The target was a PqqD family protein from Adlercreutzia, or possibly one domain of it. The binding site spanned helical surfaces and neighboring strands and loops, mixing acidic side chains with hydrophobic ones.

Target sequence: MKTRSLAPGAYLARSGQGVSLYDADGKCFAMNKMGGSILALALTGLSAEGIADALRHYFNGTPTQSRDEVAAWLDEMEASGFLNS

The starting binder was a 123-residue nanobody: EVQLVESGGGLVQPGGSLRLSCAASGFTFSSYSMSWVRQAPGKGLEWIGVIYTRGKAFYNPSLKSLVTISRDNSKNTLYLQMNSLRAEDTATYYCARVQPGSFPGDLSALDIWGQGTTVTVSS

The predicted pose of the binder on its target:
């Protein structure tokens, strides 16, 4: 649905066992697996509903991630300066 | 000197209600999602829910009917309202800050924790 990109100057980098998110000021934030998965799927252009459906297949035994939960988190990422839409 | 300080715990009768507060300092509270977690005596940590910066909240489905999370960004304060309390709700209740970039439905997303406030539900 929405085309999304990382905000100018933000990037992802591999760090040890996981992925870290860097903002334009160079601050580093470790991502959990779920956050990294949602972000990666969002950057491919999937809608919040498509992401939620994909997550149900990838994360057995995790709590259900509804379309609304995914959408709210992506809105938070935009508000925090990590994503543009 | 990032700090989270919970308060409002105590003894409450079954069926009663209680509101916990979490005072935040040392960081821009309005820029962080916040979470509540509890731990009953002898048990593991149980995630209660999250509230995002603009006030939308999501909850552990097993607790959804019992709790409401709110925040007042002008007061740097997070709240947990608990209703219809039962003996099994006896626990230490912690507020915690969600690490940016992490999805908050997992305890691994929580980077700063308060010391906890103890709620005892007993007749």
């Amino acid at each position: 649905m929405k085309t999304r990109s990382l905000a100018p100057g933000a990037y992802l980098a591999r760090s040890g066992q996981g992925v870290s998110l860097y903002d334009a000021d160079g601050k580093c934030f470790a991502m959990n697996k779920m956050g990294g998965s949602i972000l990666a799927l969002a950057l491919t252009g999937l809608s919040a509903e498509g992401i939620a459906d994909a997550l149900r297949h990838y994360f057995n035994g995790t709590p259900t991630q509804s379309r609304d939960e995914v959408a709210a988190w992506l809105d938070e990422m935009e508000a925090s300066g990590f994503l543009n839409s | 000197e990032v700090q989270l300080v919970e308060s409002g715990g105590g003894l409450v009768q079954p069926g009663g209600s209680l509101r916990l507060s979490c005072a935040a300092s040392g960081f821009t509270f309005s820029s962080y999602s916040m979470s509540w977690v509890r731990q009953a005596p002898g048990k593991g940590l149980e995630w209660i829910g999250v509230i995002y910066t603009r006030g939308k909240a999501f909850y552990n489905p097993s607790l959804k009917s019992l709790v409401t999370i709110s925040r007042d960004n002008s007061k740097n304060t997070l709240y947990l309202q608990m209703n219809s309390l039962r003996a099994e709700d006896t626990a230490t209740y912690y507020c915690a800050r969600v690490q940016p970039g992490s999805f908050p439905g997992d305890l691994s997303a929580l980077d700063i924790w308060g010391q906890g406030t103890t709620v005892t539900v007993s007749s």

Residues are numbered sequentially along each chain, not by an antibody scheme. All structures and binding outcomes here were computed, not measured.

At the start, the binder's CDR1 and CDR2 loops met the target helix carrying A72, W73 and E76. CDR3 touched W73 too, and reached across to the target's F29, N32 and F82.

## Round 1: F103->T

The binder's F103, in CDR3, lay against target residues M34, I38, Q65, E69 and W73, with its backbone hydrogen bonded to N32. Following F103->T, the binder was predicted to hold the target about as tightly as before.

Threonine kept the backbone bond and the contacts with M34 and W73, and added a hydrogen bond to N32, which may have offset the lost packing. The starting design remained the running best.

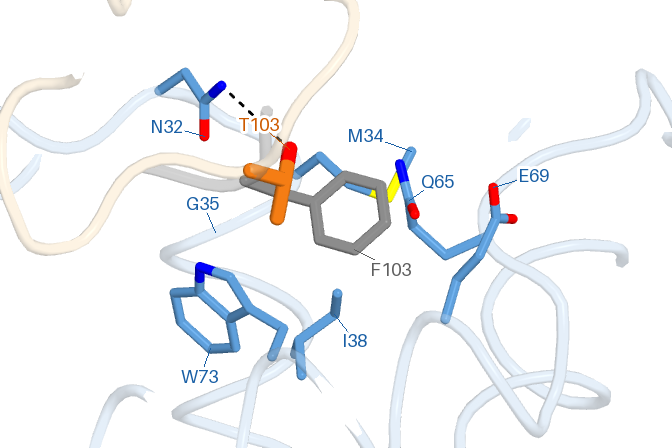
F103->T near target N32, M34 and W73, with the old side chain in gray, the new one in orange and target residues in blue. Each close-up shows one of several predicted models, with close polar atoms joined by dashes; the text follows the consensus of the predictions, so the two can differ.

## Round 2: Y52->P + S108->H

Y52 in CDR2 rested on the target's A72, W73 and E76, while S108 in CDR3 only grazed N32. In the model, Y52->P + S108->H left the nanobody binding far less tightly.

The variant could not be placed reliably on the target. Proline removes the aromatic ring and constrains the backbone, a plausible cause, though this round could not separate the replacements.

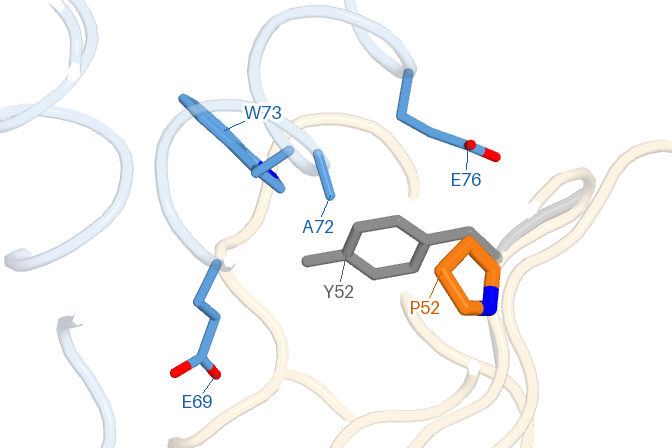
Y52->P beside target E69, A72, W73 and E76.

## Round 3: T53->K + F58->K

In CDR2, T53 hydrogen bonded to the target's E76 through both backbone and side chain, and F58 covered D68, E69 and A72. Replacing both with lysine left predicted binding about where it was.

K53 hydrogen bonded to target S80 instead, and K58 kept only E69. The binder's K56 gained contact with A72, while its S33 lost a hydrogen bond to E76. Lysines near an acidic helix may have repaid the losses, but the pair was not kept.

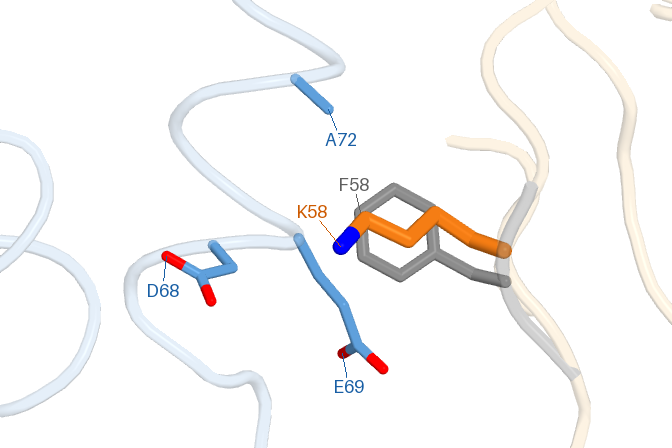
F58->K beside target D68, E69 and A72.

## Round 4: S31->T + T53->Y

S31 in CDR1 had no lasting contact with the target, whereas T53 held target E76. Set against the running best, the predicted affinity of the S31->T + T53->Y variant came out behind.

T31 stayed unengaged, and Y53 leaned on E76 without hydrogen bonding. The binder's S33 also lost E76, Y52 lost A72, and P100 lost F82. A bulky ring at 53 may have shifted the interface, although it was never tested alone.

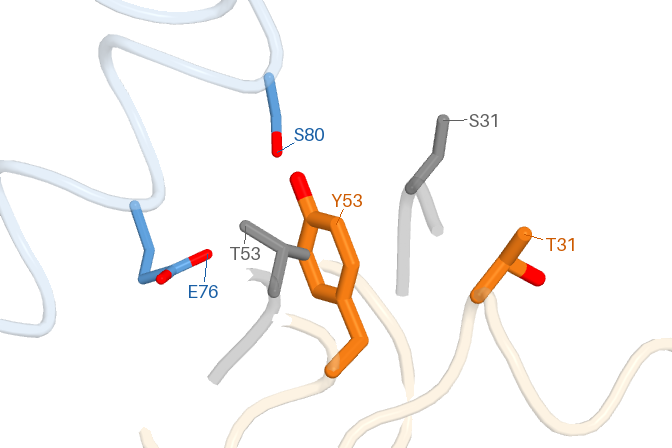
S31->T + T53->Y, with target E76 and S80.

## Round 5: T53->R

The binder's T53, with its hydrogen bonds to target E76, next became arginine. The computed effect on binding was roughly neutral.

R53 formed a salt bridge with E76, while the binder's S33 and P100 let go of E76 and F82, respectively. The charge pairing apparently made up for those losses without surpassing threonine, which stayed.

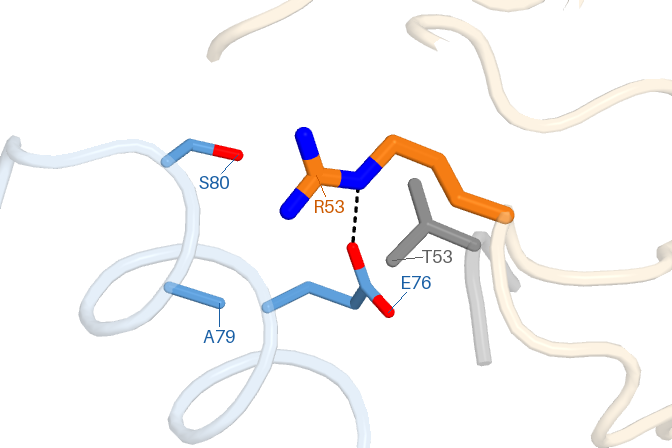
T53->R beside target E76, A79 and S80.

## Round 6: S31->L

The binder's S31 had no regular partner on the target. Following S31->L, the nanobody was expected to bind about as tightly as the running best.

Leucine found no partner either, suggesting that this position lay too far out for extra hydrophobic surface to help. Serine was retained.

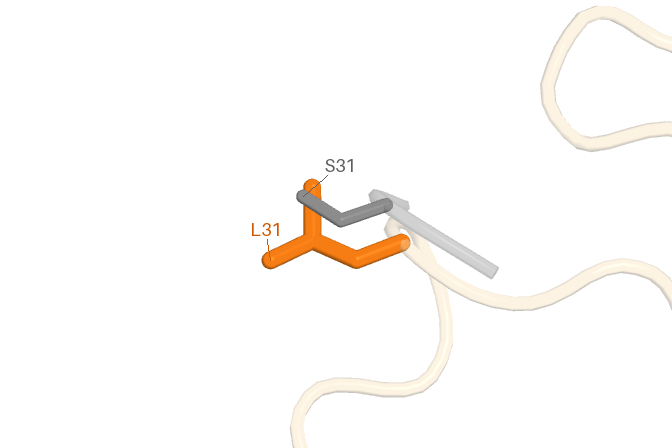
S31->L, with no target residue close enough to be drawn.

## Round 7: Y52->E

This replacement put an acid where the binder's tyrosine had met target A72, W73 and E76. By prediction, Y52->E left the binder holding on far more weakly.

No dependable binding arrangement emerged. Glutamate probably both gave up the ring's packing and brought a negative charge close to E76.

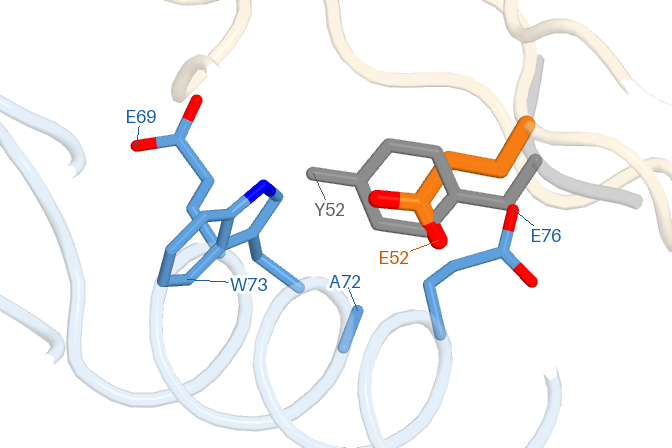
Y52->E beside target E69, A72, W73 and E76.

## Round 8: Y52->I

The same tyrosine, lying across target A72, W73 and E76, was exchanged for a branched hydrophobic residue. Y52->I worsened modelled binding.

Isoleucine reached only E76, and the binder's P100 lost target F82. Hydrophobicity alone seemed insufficient here, since spanning this helix likely took the reach and flat face of a ring.

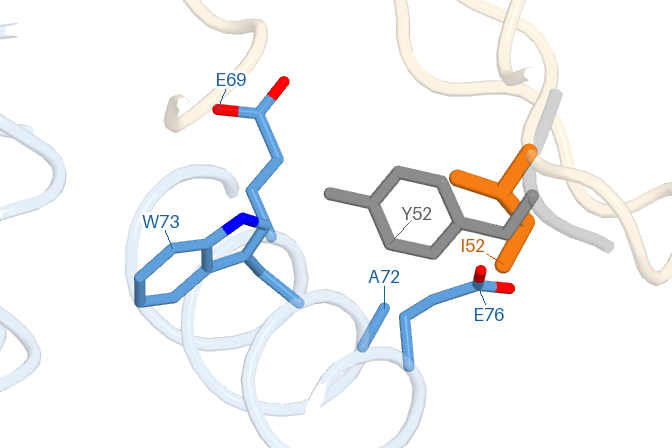
Y52->I beside target E69, A72, W73 and E76.

## Round 9: S33->A + F103->T

Still in the starting design, S33 in CDR1 hydrogen bonded to target E76, and F103 touched N32, M34, I38, Q65, E69 and W73. The predicted affinity of S33->A + F103->T came out ahead, making it the running best.

A33 only brushed E76. T103 bonded to N32 through backbone and side chain and sat against M34, Q65 and W73. Since F103->T alone had been neutral, the gain pointed to S33->A, by itself or in combination. The contacts did not explain why giving up a hydrogen bond helped.

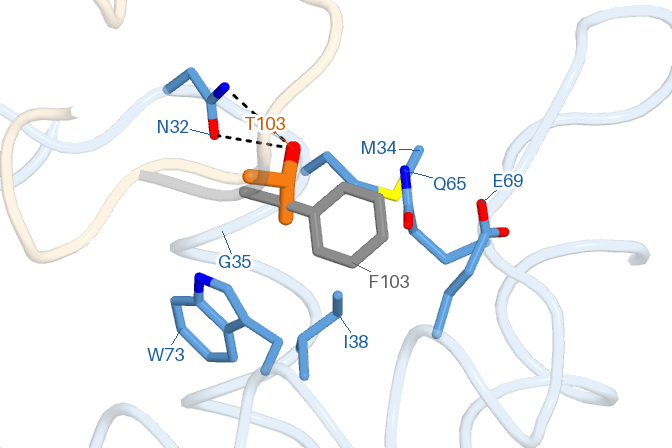
F103->T among target N32, M34, Q65 and W73.

## Round 10: A33->G + G101->D

The binder's A33 lightly touched target E76, and G101 in CDR3 skimmed L21, M31, N32, G35, W73 and M77. The effect of A33->G + G101->D on predicted binding was severely detrimental.

The model found no convincing placement for this variant. Burying aspartate's charge among mostly hydrophobic residues would be costly, and glycine at 33 may have loosened CDR1. Either could have contributed.

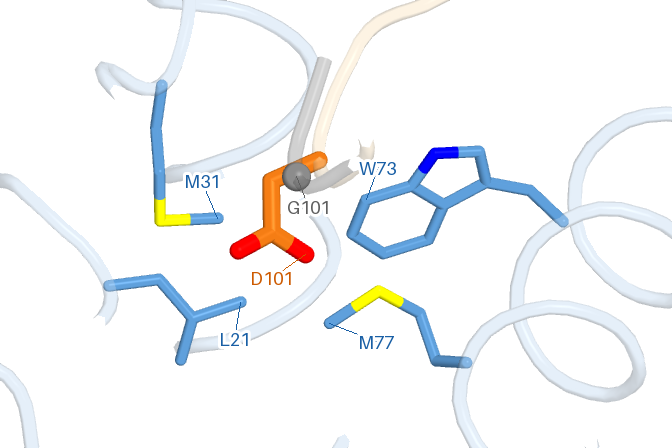
G101->D, laid onto the earlier design's pose, near target L21, M31, W73 and M77.

## Round 11: D106->R

D106 in CDR3 made only glancing contact with target N32. Following D106->R, the binder was predicted to bind less tightly.

Arginine merely brushed the target's M34, T62 and P63, and the binder's T103 lost Q65. These small shifts offered no clear explanation, though reversing the charge may have disturbed the loop.

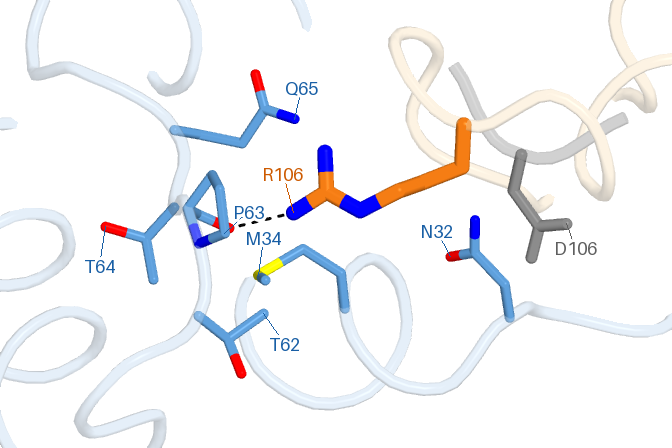
D106->R near target N32, M34, T62, P63 and Q65.

## Round 12: P100->W + T103->S

In CDR3, P100 sat against target F29 and F82, while T103 bonded to N32 and touched M34, Q65 and W73. P100->W + T103->S left the nanobody with much weaker computed binding.

Tryptophan added contacts with L21 and M77. Serine kept M34 and the backbone bond to N32 and hydrogen bonded to Q65, but lost W73 and the side-chain bond to N32. The binder's S102 also lost its bond to the backbone of target A30. Losing proline's rigidity or threonine's fit may have outweighed the added packing.

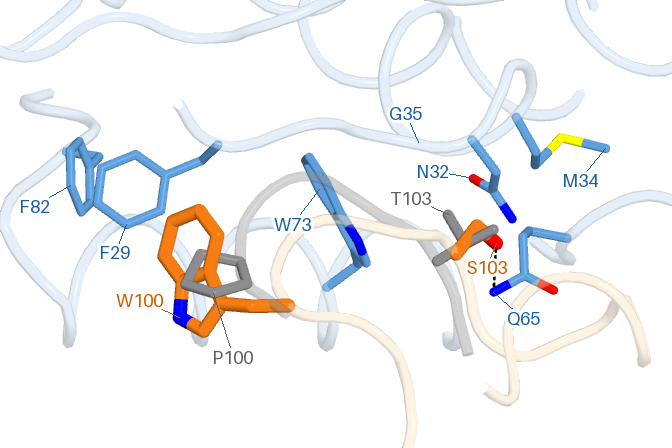
P100->W + T103->S, with target F29, N32, M34, Q65, W73 and F82.

## Round 13: G101->L

With no side chain, the binder's G101 had only skimmed the patch around target L21, M31 and M77. G101->L improved predicted binding and joined A33 and T103 in the running best.

Leucine nestled against L21, F29, M31 and F82. Filling this hydrophobic space apparently outweighed losing both the bond from binder S102 to target A30 and the contact from T103 to Q65.

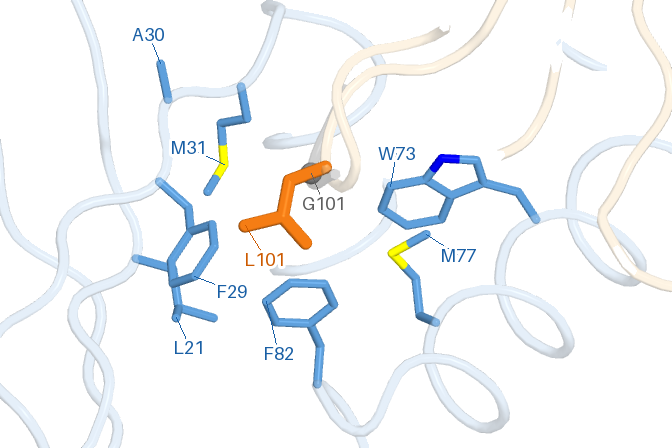
G101->L among target L21, F29, M31, M77 and F82.

## Round 14: S102->Y

Next door, the binder's S102 touched target N32 and hydrogen bonded to its backbone, while its own backbone bonded to W73. Against the running best, the modelled affinity of S102->Y came out ahead, and it was carried forward.

Tyrosine gave up the N32 hydrogen bond, kept the one to W73, and lay along A30, M31 and N32. Covering that loop with a ring was probably worth more than serine's small polar contact.

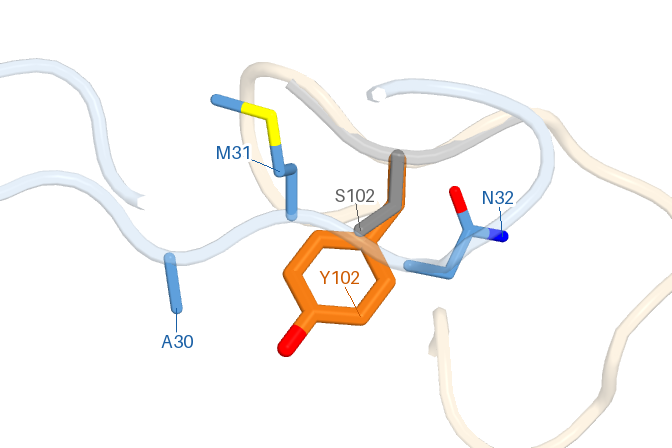
S102->Y beside target A30, M31 and N32.

## Round 15: L101->Y

In the running best, L101 now touched target M77 as well as L21, F29, M31 and F82. The predicted effect of L101->Y was strongly detrimental.

Tyrosine met the same residues, but the binder's P100 lost F82. The larger ring may have crowded the pocket or carried its hydroxyl into nonpolar surroundings.

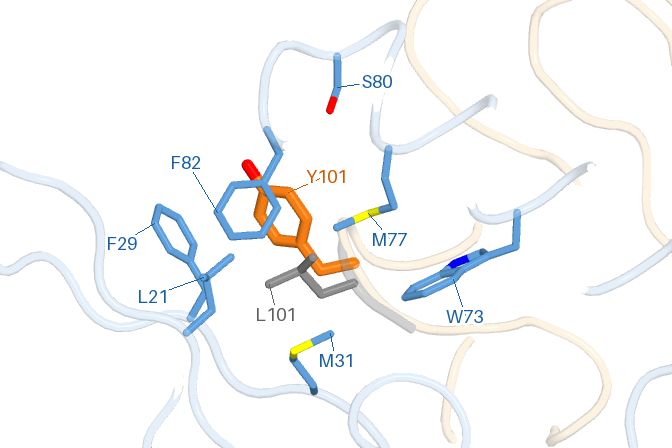
L101->Y among target L21, F29, M31, M77 and F82.

## Round 16: L101->I

Here the binder's L101, seated among target L21, F29, M31, M77 and F82, became its isomer. Following L101->I, the nanobody was expected to bind far less tightly.

Isoleucine had the same partners, so contacts alone did not explain the drop. It branches closer to the backbone, and together with the tyrosine result this suggested a pocket sensitive to exact shape.

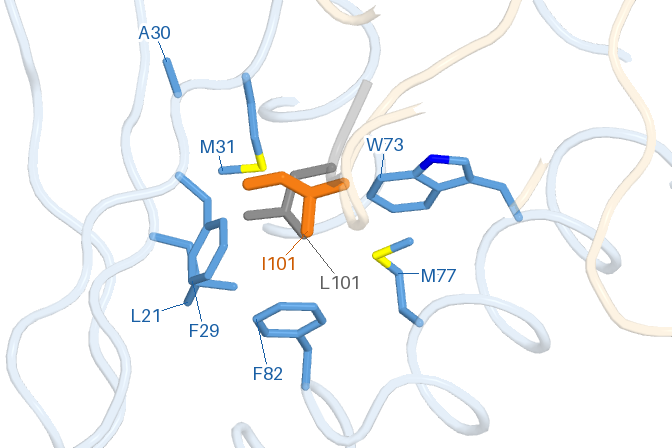
L101->I among target L21, F29, M31, M77 and F82.

## The overall best and what the target favored

The best design carried S33->A + G101->L + S102->Y + F103->T. It was predicted to bind far better than the start, with a confidently modelled interface.

Final sequence: EVQLVESGGGLVQPGGSLRLSCAASGFTFSSYAMSWVRQAPGKGLEWIGVIYTRGKAFYNPSLKSLVTISRDNSKNTLYLQMNSLRAEDTATYYCARVQPLYTPGDLSALDIWGQGTTVTVSS

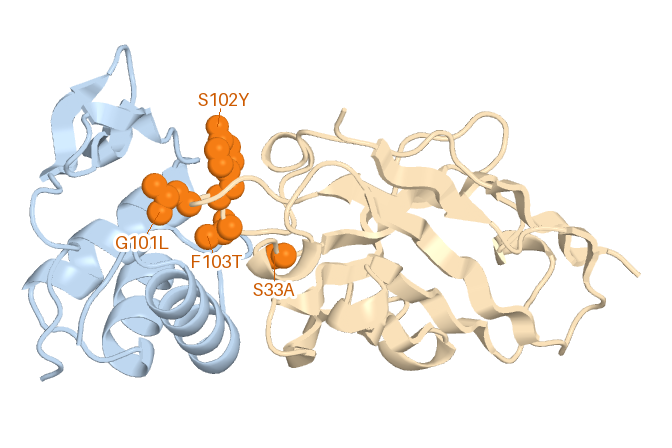
The final complex, with the target in pale blue, the binder in pale orange and side chains that differ from the start as orange spheres.

In CDR3, the predictions favored leucine at 101 for the target's pocket of L21, F29, M31, M77 and F82, and tyrosine at 102 along A30 to N32. Threonine at 103, hydrogen bonded to N32, did as well as phenylalanine, and better once paired with alanine at 33. On the target's acidic helix, they favored an aromatic Y52 across A72, W73 and E76, flanked by F58 and a hydrogen-bonding threonine at 53, where arginine served about equally.

The predictions argued against removing the ring at 52, putting tyrosine or isoleucine at 101, and placing arginine at 106. Aspartate at 101 and bulky rings at 53 or 100 were also suspect, though tested only in pairs. Overall, they rewarded side chains whose shape suited the local surface, and simply touching more of the target was not enough.